# An antibody Fv against a Pseudomonas DUF2188 protein

A loop glutamate, ringed by side chains from both antibody chains, marks this site on a DUF2188 domain-containing protein from Pseudomonas. All complexes described here are modeled, and all binding outcomes are predicted from them rather than measured.

Target sequence: MGCYHITPTDKGWELRKEGATRPSKTAAERERLLEAIEAFMEKRAGTVLIHSEDGTVEQELSYPPPRRPSRA

Starting Fv: VH: QVQLVQSGAEVKKPGASVKVSCKASGYTFTSYWIHWVRQAPGQGLEWVGWINPGSGYTFYAQKFRGRVTMTRDTSISTAYMELSRLRSDDTAVYYCARQSDSDSGLYFDYWGRGTLVTVSS VL: QAVLTQPPSVSGAPGQRVTISCTGSSSVNLGDNDFHWYQQLPGTAPKLLIYGDNKRPSGVPDRFSGSKSGTSASLAITGLQAEDEADYYCQSFDDTAYARVFGGGTQLTVL

HC and LC denote the binder's heavy and light chains, each numbered sequentially. The glutamate, target Glu18, lies against HC Trp33 and HC Leu106, hydrogen-bonds to HC Gln99 and forms a salt bridge with LC Arg100. Each step mutates the baseline, the best design so far.

## The heavy chain at target His51 and Glu18

The first step, HC p.Tyr57Asn, replaces a CDR-H2 tyrosine that lies across target Thr7, Pro8, His51 and Gly55 and hydrogen-bonds to His51. Predicted binding is much weaker. No reliable pose emerges; asparagine can form hydrogen bonds, but probably lacks the reach and flat surface to cover this patch.

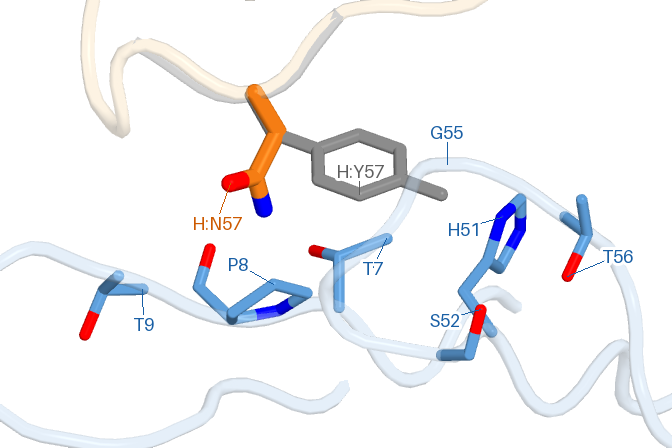
HC p.Tyr57Asn overlaid on the baseline pose, with the old side chain gray, the new one orange and target residues, including Thr7, Pro8 and His51, blue. The close-ups each come from a single predicted structure, whose polar contacts are dashed; the text counts only contacts that most of the models share.

In CDR-H3, HC p.Leu106Thr shortens the leucine resting against target Glu18. The variant underperforms badly in silico and cannot be placed with confidence. A small polar side chain may fail to cover the glutamate's aliphatic stem.

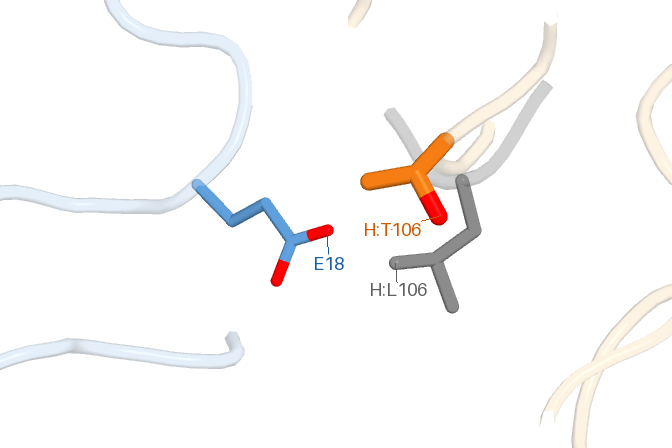
HC p.Leu106Thr overlaid on the baseline pose beside target Glu18.

HC p.Trp33Val exchanges the CDR-H1 indole that contacts target His5 and Glu18 for a compact branched group. This is predicted to destabilize the complex severely. Its new contacts are uncertain, but valine is likely too small to span both residues.

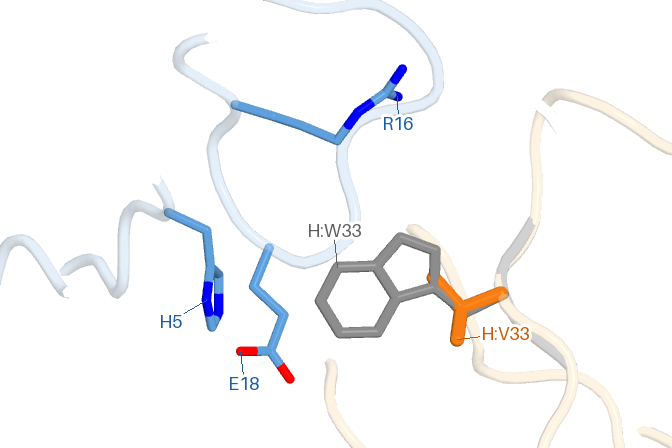
HC p.Trp33Val on the baseline pose, with target His5, Arg16 and Glu18.

## The CDR3 loops at target Leu49 and Glu18

LC p.Phe93Tyr adds a hydroxyl to a CDR-L3 ring that has no consistent target contact. The mutation is expected to enhance affinity and joins the baseline. The tyrosine just grazes target Leu49, too little to explain the gain; its hydroxyl may suit a partly exposed position or help settle the loop.

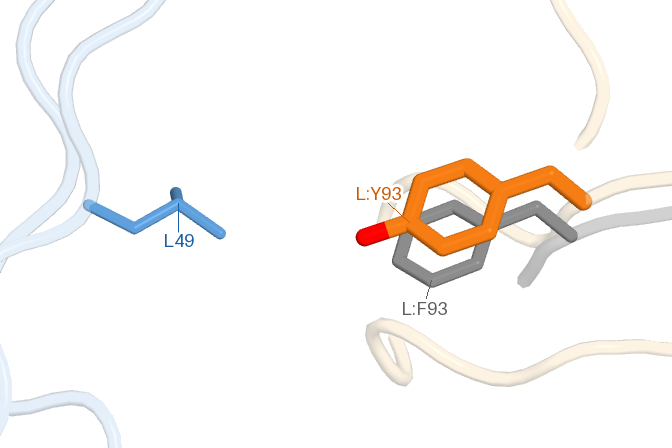
LC p.Phe93Tyr beside target Leu49.

In the same loop, LC p.Tyr98Leu replaces a tyrosine that leans on target Leu49 and Val57 and hydrogen-bonds to Glu60. The change is predicted to be highly damaging, and the model settles on no trustworthy arrangement. Leucine remains hydrophobic, so the loss probably reflects the missing ring, hydroxyl or both.

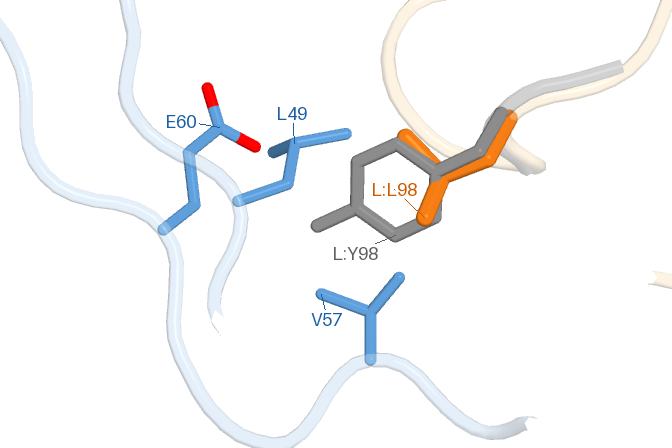
LC p.Tyr98Leu on the baseline pose, with target Leu49, Val57 and Glu60.

HC p.Leu106Tyr puts an aromatic ring in place of the leucine against target Glu18. Predicted binding is far weaker, with no dependable geometry. Since a smaller and a larger replacement both fare poorly, the position may need leucine's particular shape or its wholly nonpolar character.

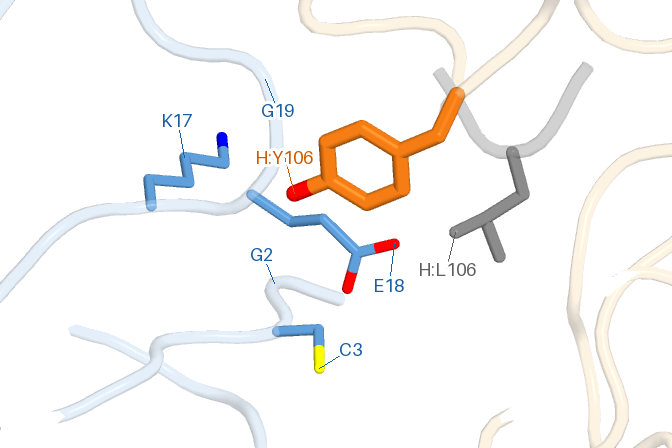
HC p.Leu106Tyr among target Gly2, Cys3, Lys17, Glu18 and Gly19.

LC p.Tyr98Ile places a β-branched side chain where tyrosine meets target Leu49, Val57 and Glu60. It is expected to reduce affinity sharply. As with leucine, the pose is unresolved, suggesting that aliphatic bulk cannot replace a residue offering both packing and a hydrogen bond.

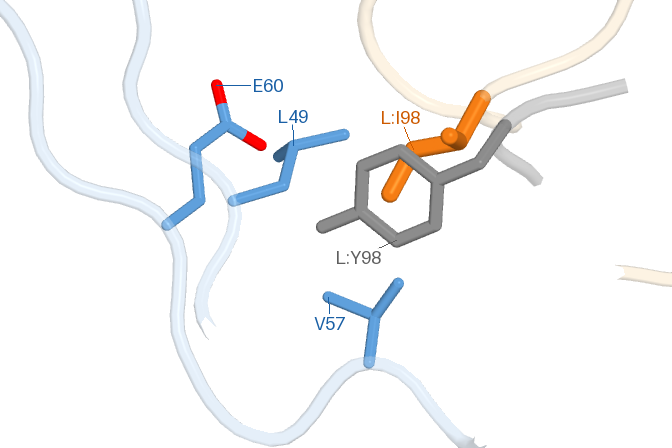
LC p.Tyr98Ile with target Leu49, Val57 and Glu60.

## The heavy chain at target Thr9 and Thr21

HC p.Ser55Lys swaps the small CDR-H2 residue against target Thr9 for a long, positively charged one. It underperforms the baseline by a wide margin in silico. Without a credible pose the cause is uncertain, though lysine may crowd a spot where serine fits closely.

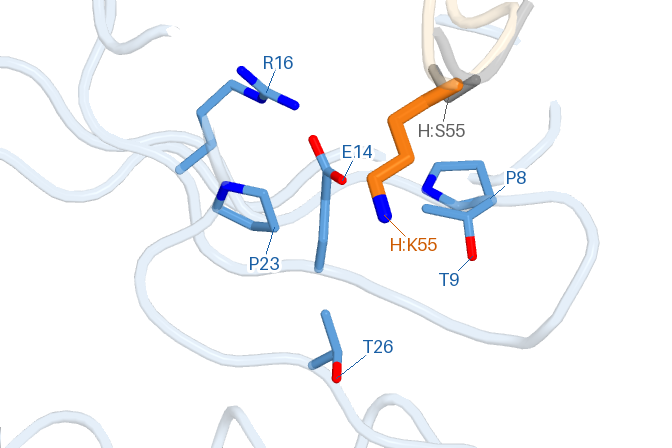
HC p.Ser55Lys on the baseline pose, near target Pro8, Thr9, Glu14 and Arg16.

HC p.Asp101Thr neutralizes a CDR-H3 aspartate that only brushes target Gly19 and Thr21. The step is predicted to destabilize the complex greatly, leaving no clear binding mode. Such faint contacts do not explain this; the aspartate may help shape its own loop.

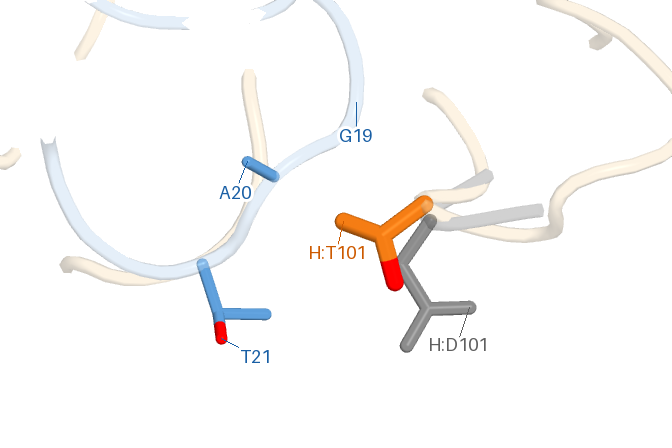
HC p.Asp101Thr on the baseline pose, with target Gly19, Ala20 and Thr21.

HC p.Ser31Asp introduces a negative charge where CDR-H1 rests on target Thr21. A large reduction in affinity is expected. New contacts cannot be assigned, but a carboxylate here might lose its surrounding water without finding a compensating partner.

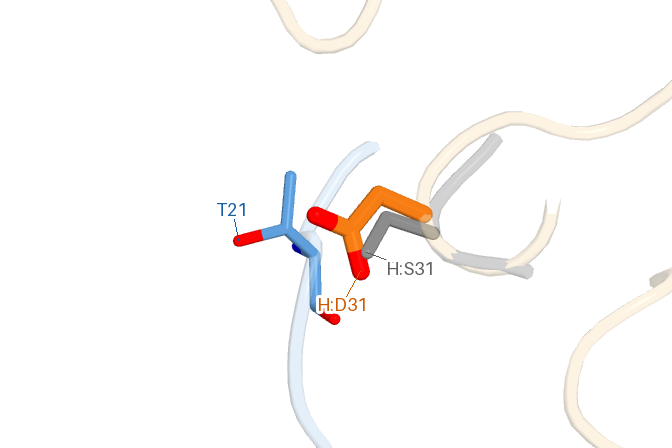
HC p.Ser31Asp overlaid on the baseline pose beside target Thr21.

## Around target Glu60 and Lys17

LC p.Asp95Arg reverses the charge of a CDR-L3 residue in glancing contact with target Glu60. It is predicted to be advantageous and is carried forward alongside LC Tyr93. The arginine also only skims Glu60, so relief of like-charge repulsion is a likelier explanation than a salt bridge. Elsewhere, the HC Ser31 backbone gains a hydrogen bond to target Arg16, and HC Phe59 recovers the contact with target Thr56 seen in the starting design.

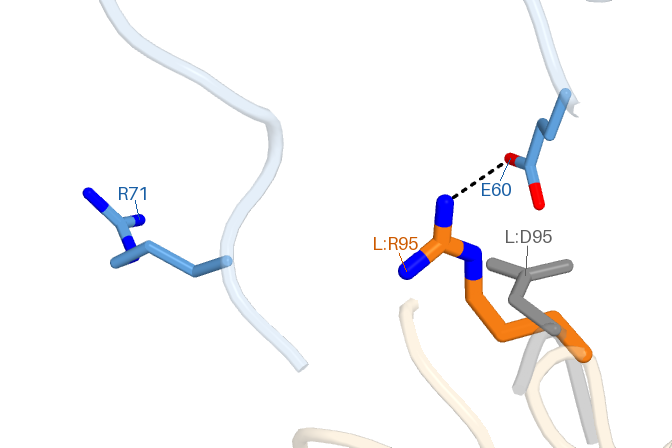
LC p.Asp95Arg with target Glu60 and Arg71.

HC p.Asp103Trp substitutes an indole for the CDR-H3 carboxylate that forms a salt bridge with target Lys17. Predicted binding is much weaker, and the Fv has no convincing placement. Losing the charge pair is a plausible cause, perhaps compounded by the added bulk.

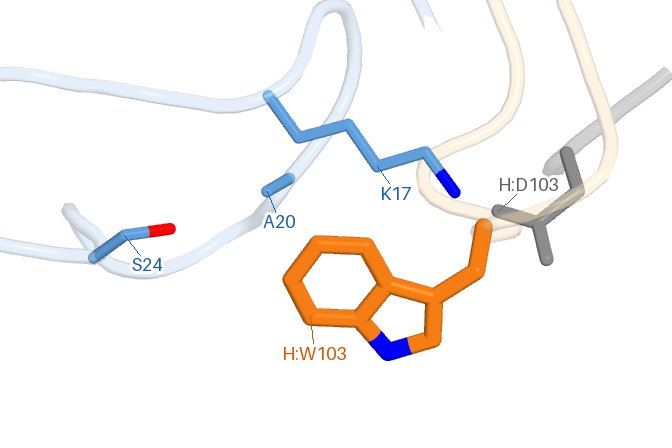
HC p.Asp103Trp with target Lys17, Ala20 and Ser24.

LC p.Arg95Ile trades the arginine at the fringe of target Glu60 for a hydrophobic residue. The variant underperforms heavily in silico. It lacks the defined pose that both aspartate and arginine allow, hinting that this position prefers a polar side chain or tolerates β-branching poorly.

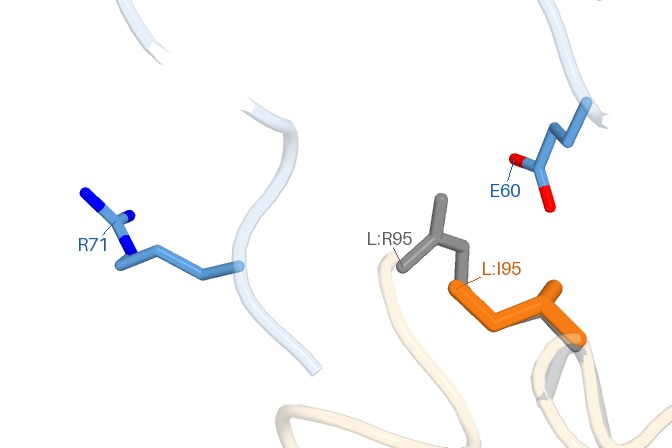
LC p.Arg95Ile on the baseline pose, with target Glu60 and Arg71.

## CDR-H2 at target His51 and Gly55

HC p.Phe59Ser removes a ring that, in the current baseline, covers target His51, Gly55, Thr56 and Val57. The mutation is predicted to be very damaging. No firm pose results, probably because serine leaves most of that surface uncovered.

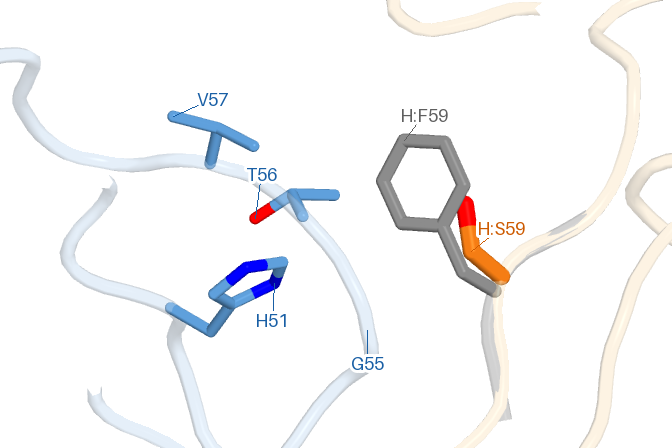
HC p.Phe59Ser on the baseline pose, with target His51, Gly55, Thr56 and Val57.

HC p.Tyr57Asn, now on a baseline with both LC mutations, again replaces the tyrosine spanning target Thr7, Pro8, His51 and Gly55. It is once more expected to reduce affinity greatly, and the pose is indeterminate. The LC gains apparently cannot offset losing this ring and its hydrogen bond to His51.

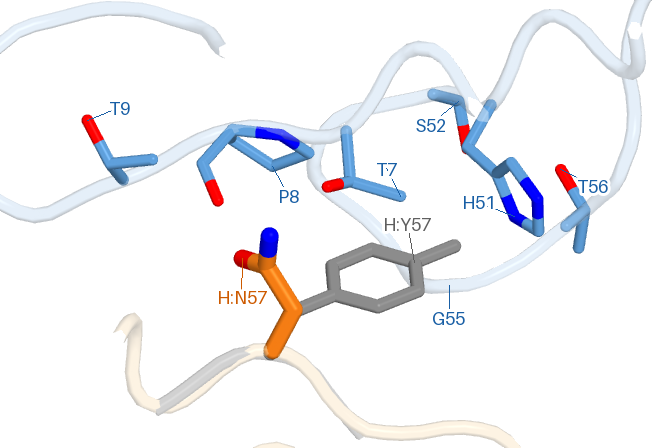
HC p.Tyr57Asn on the updated baseline pose, with target Thr7, Pro8, His51 and Gly55.

## The whole interface

The best design carries LC p.Phe93Tyr + p.Asp95Arg. It far outperforms the starting Fv in silico, and its interface is modeled with moderate confidence.

Final Fv: VH: QVQLVQSGAEVKKPGASVKVSCKASGYTFTSYWIHWVRQAPGQGLEWVGWINPGSGYTFYAQKFRGRVTMTRDTSISTAYMELSRLRSDDTAVYYCARQSDSDSGLYFDYWGRGTLVTVSS VL: QAVLTQPPSVSGAPGQRVTISCTGSSSVNLGDNDFHWYQQLPGTAPKLLIYGDNKRPSGVPDRFSGSKSGTSASLAITGLQAEDEADYYCQSYDRTAYARVFGGGTQLTVL

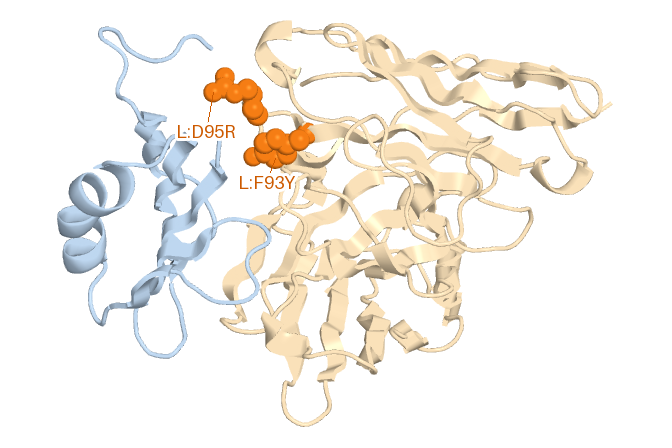
The final complex, with the target pale blue, the binder pale orange and the side chains from LC p.Phe93Tyr + p.Asp95Arg as orange spheres.

The predictions favor aromatic side chains over the target's strands and adjoining loops: HC Trp33 at His5 and Glu18, HC Tyr57 and Phe59 around His51 and Gly55, and LC Tyr98 on Leu49 and Val57. Both tyrosines also supply hydrogen bonds. Beside target Glu18 they favor leucine at HC 106, while that glutamate's polar partners, HC Gln99 and LC Arg100, remain untested.

Around this core, the models prefer small serines at HC 31 and 55, and aspartates at HC 101, against target Thr21, and HC 103, paired with target Lys17. The predicted gains come from CDR-L3 positions with little direct contact: tyrosine at LC 93 and arginine at LC 95, near target Glu60. The predictions argue against replacing the contact aromatics with small or aliphatic residues, putting larger charged groups in place of those serines, removing either of those aspartates, or making LC 95 hydrophobic.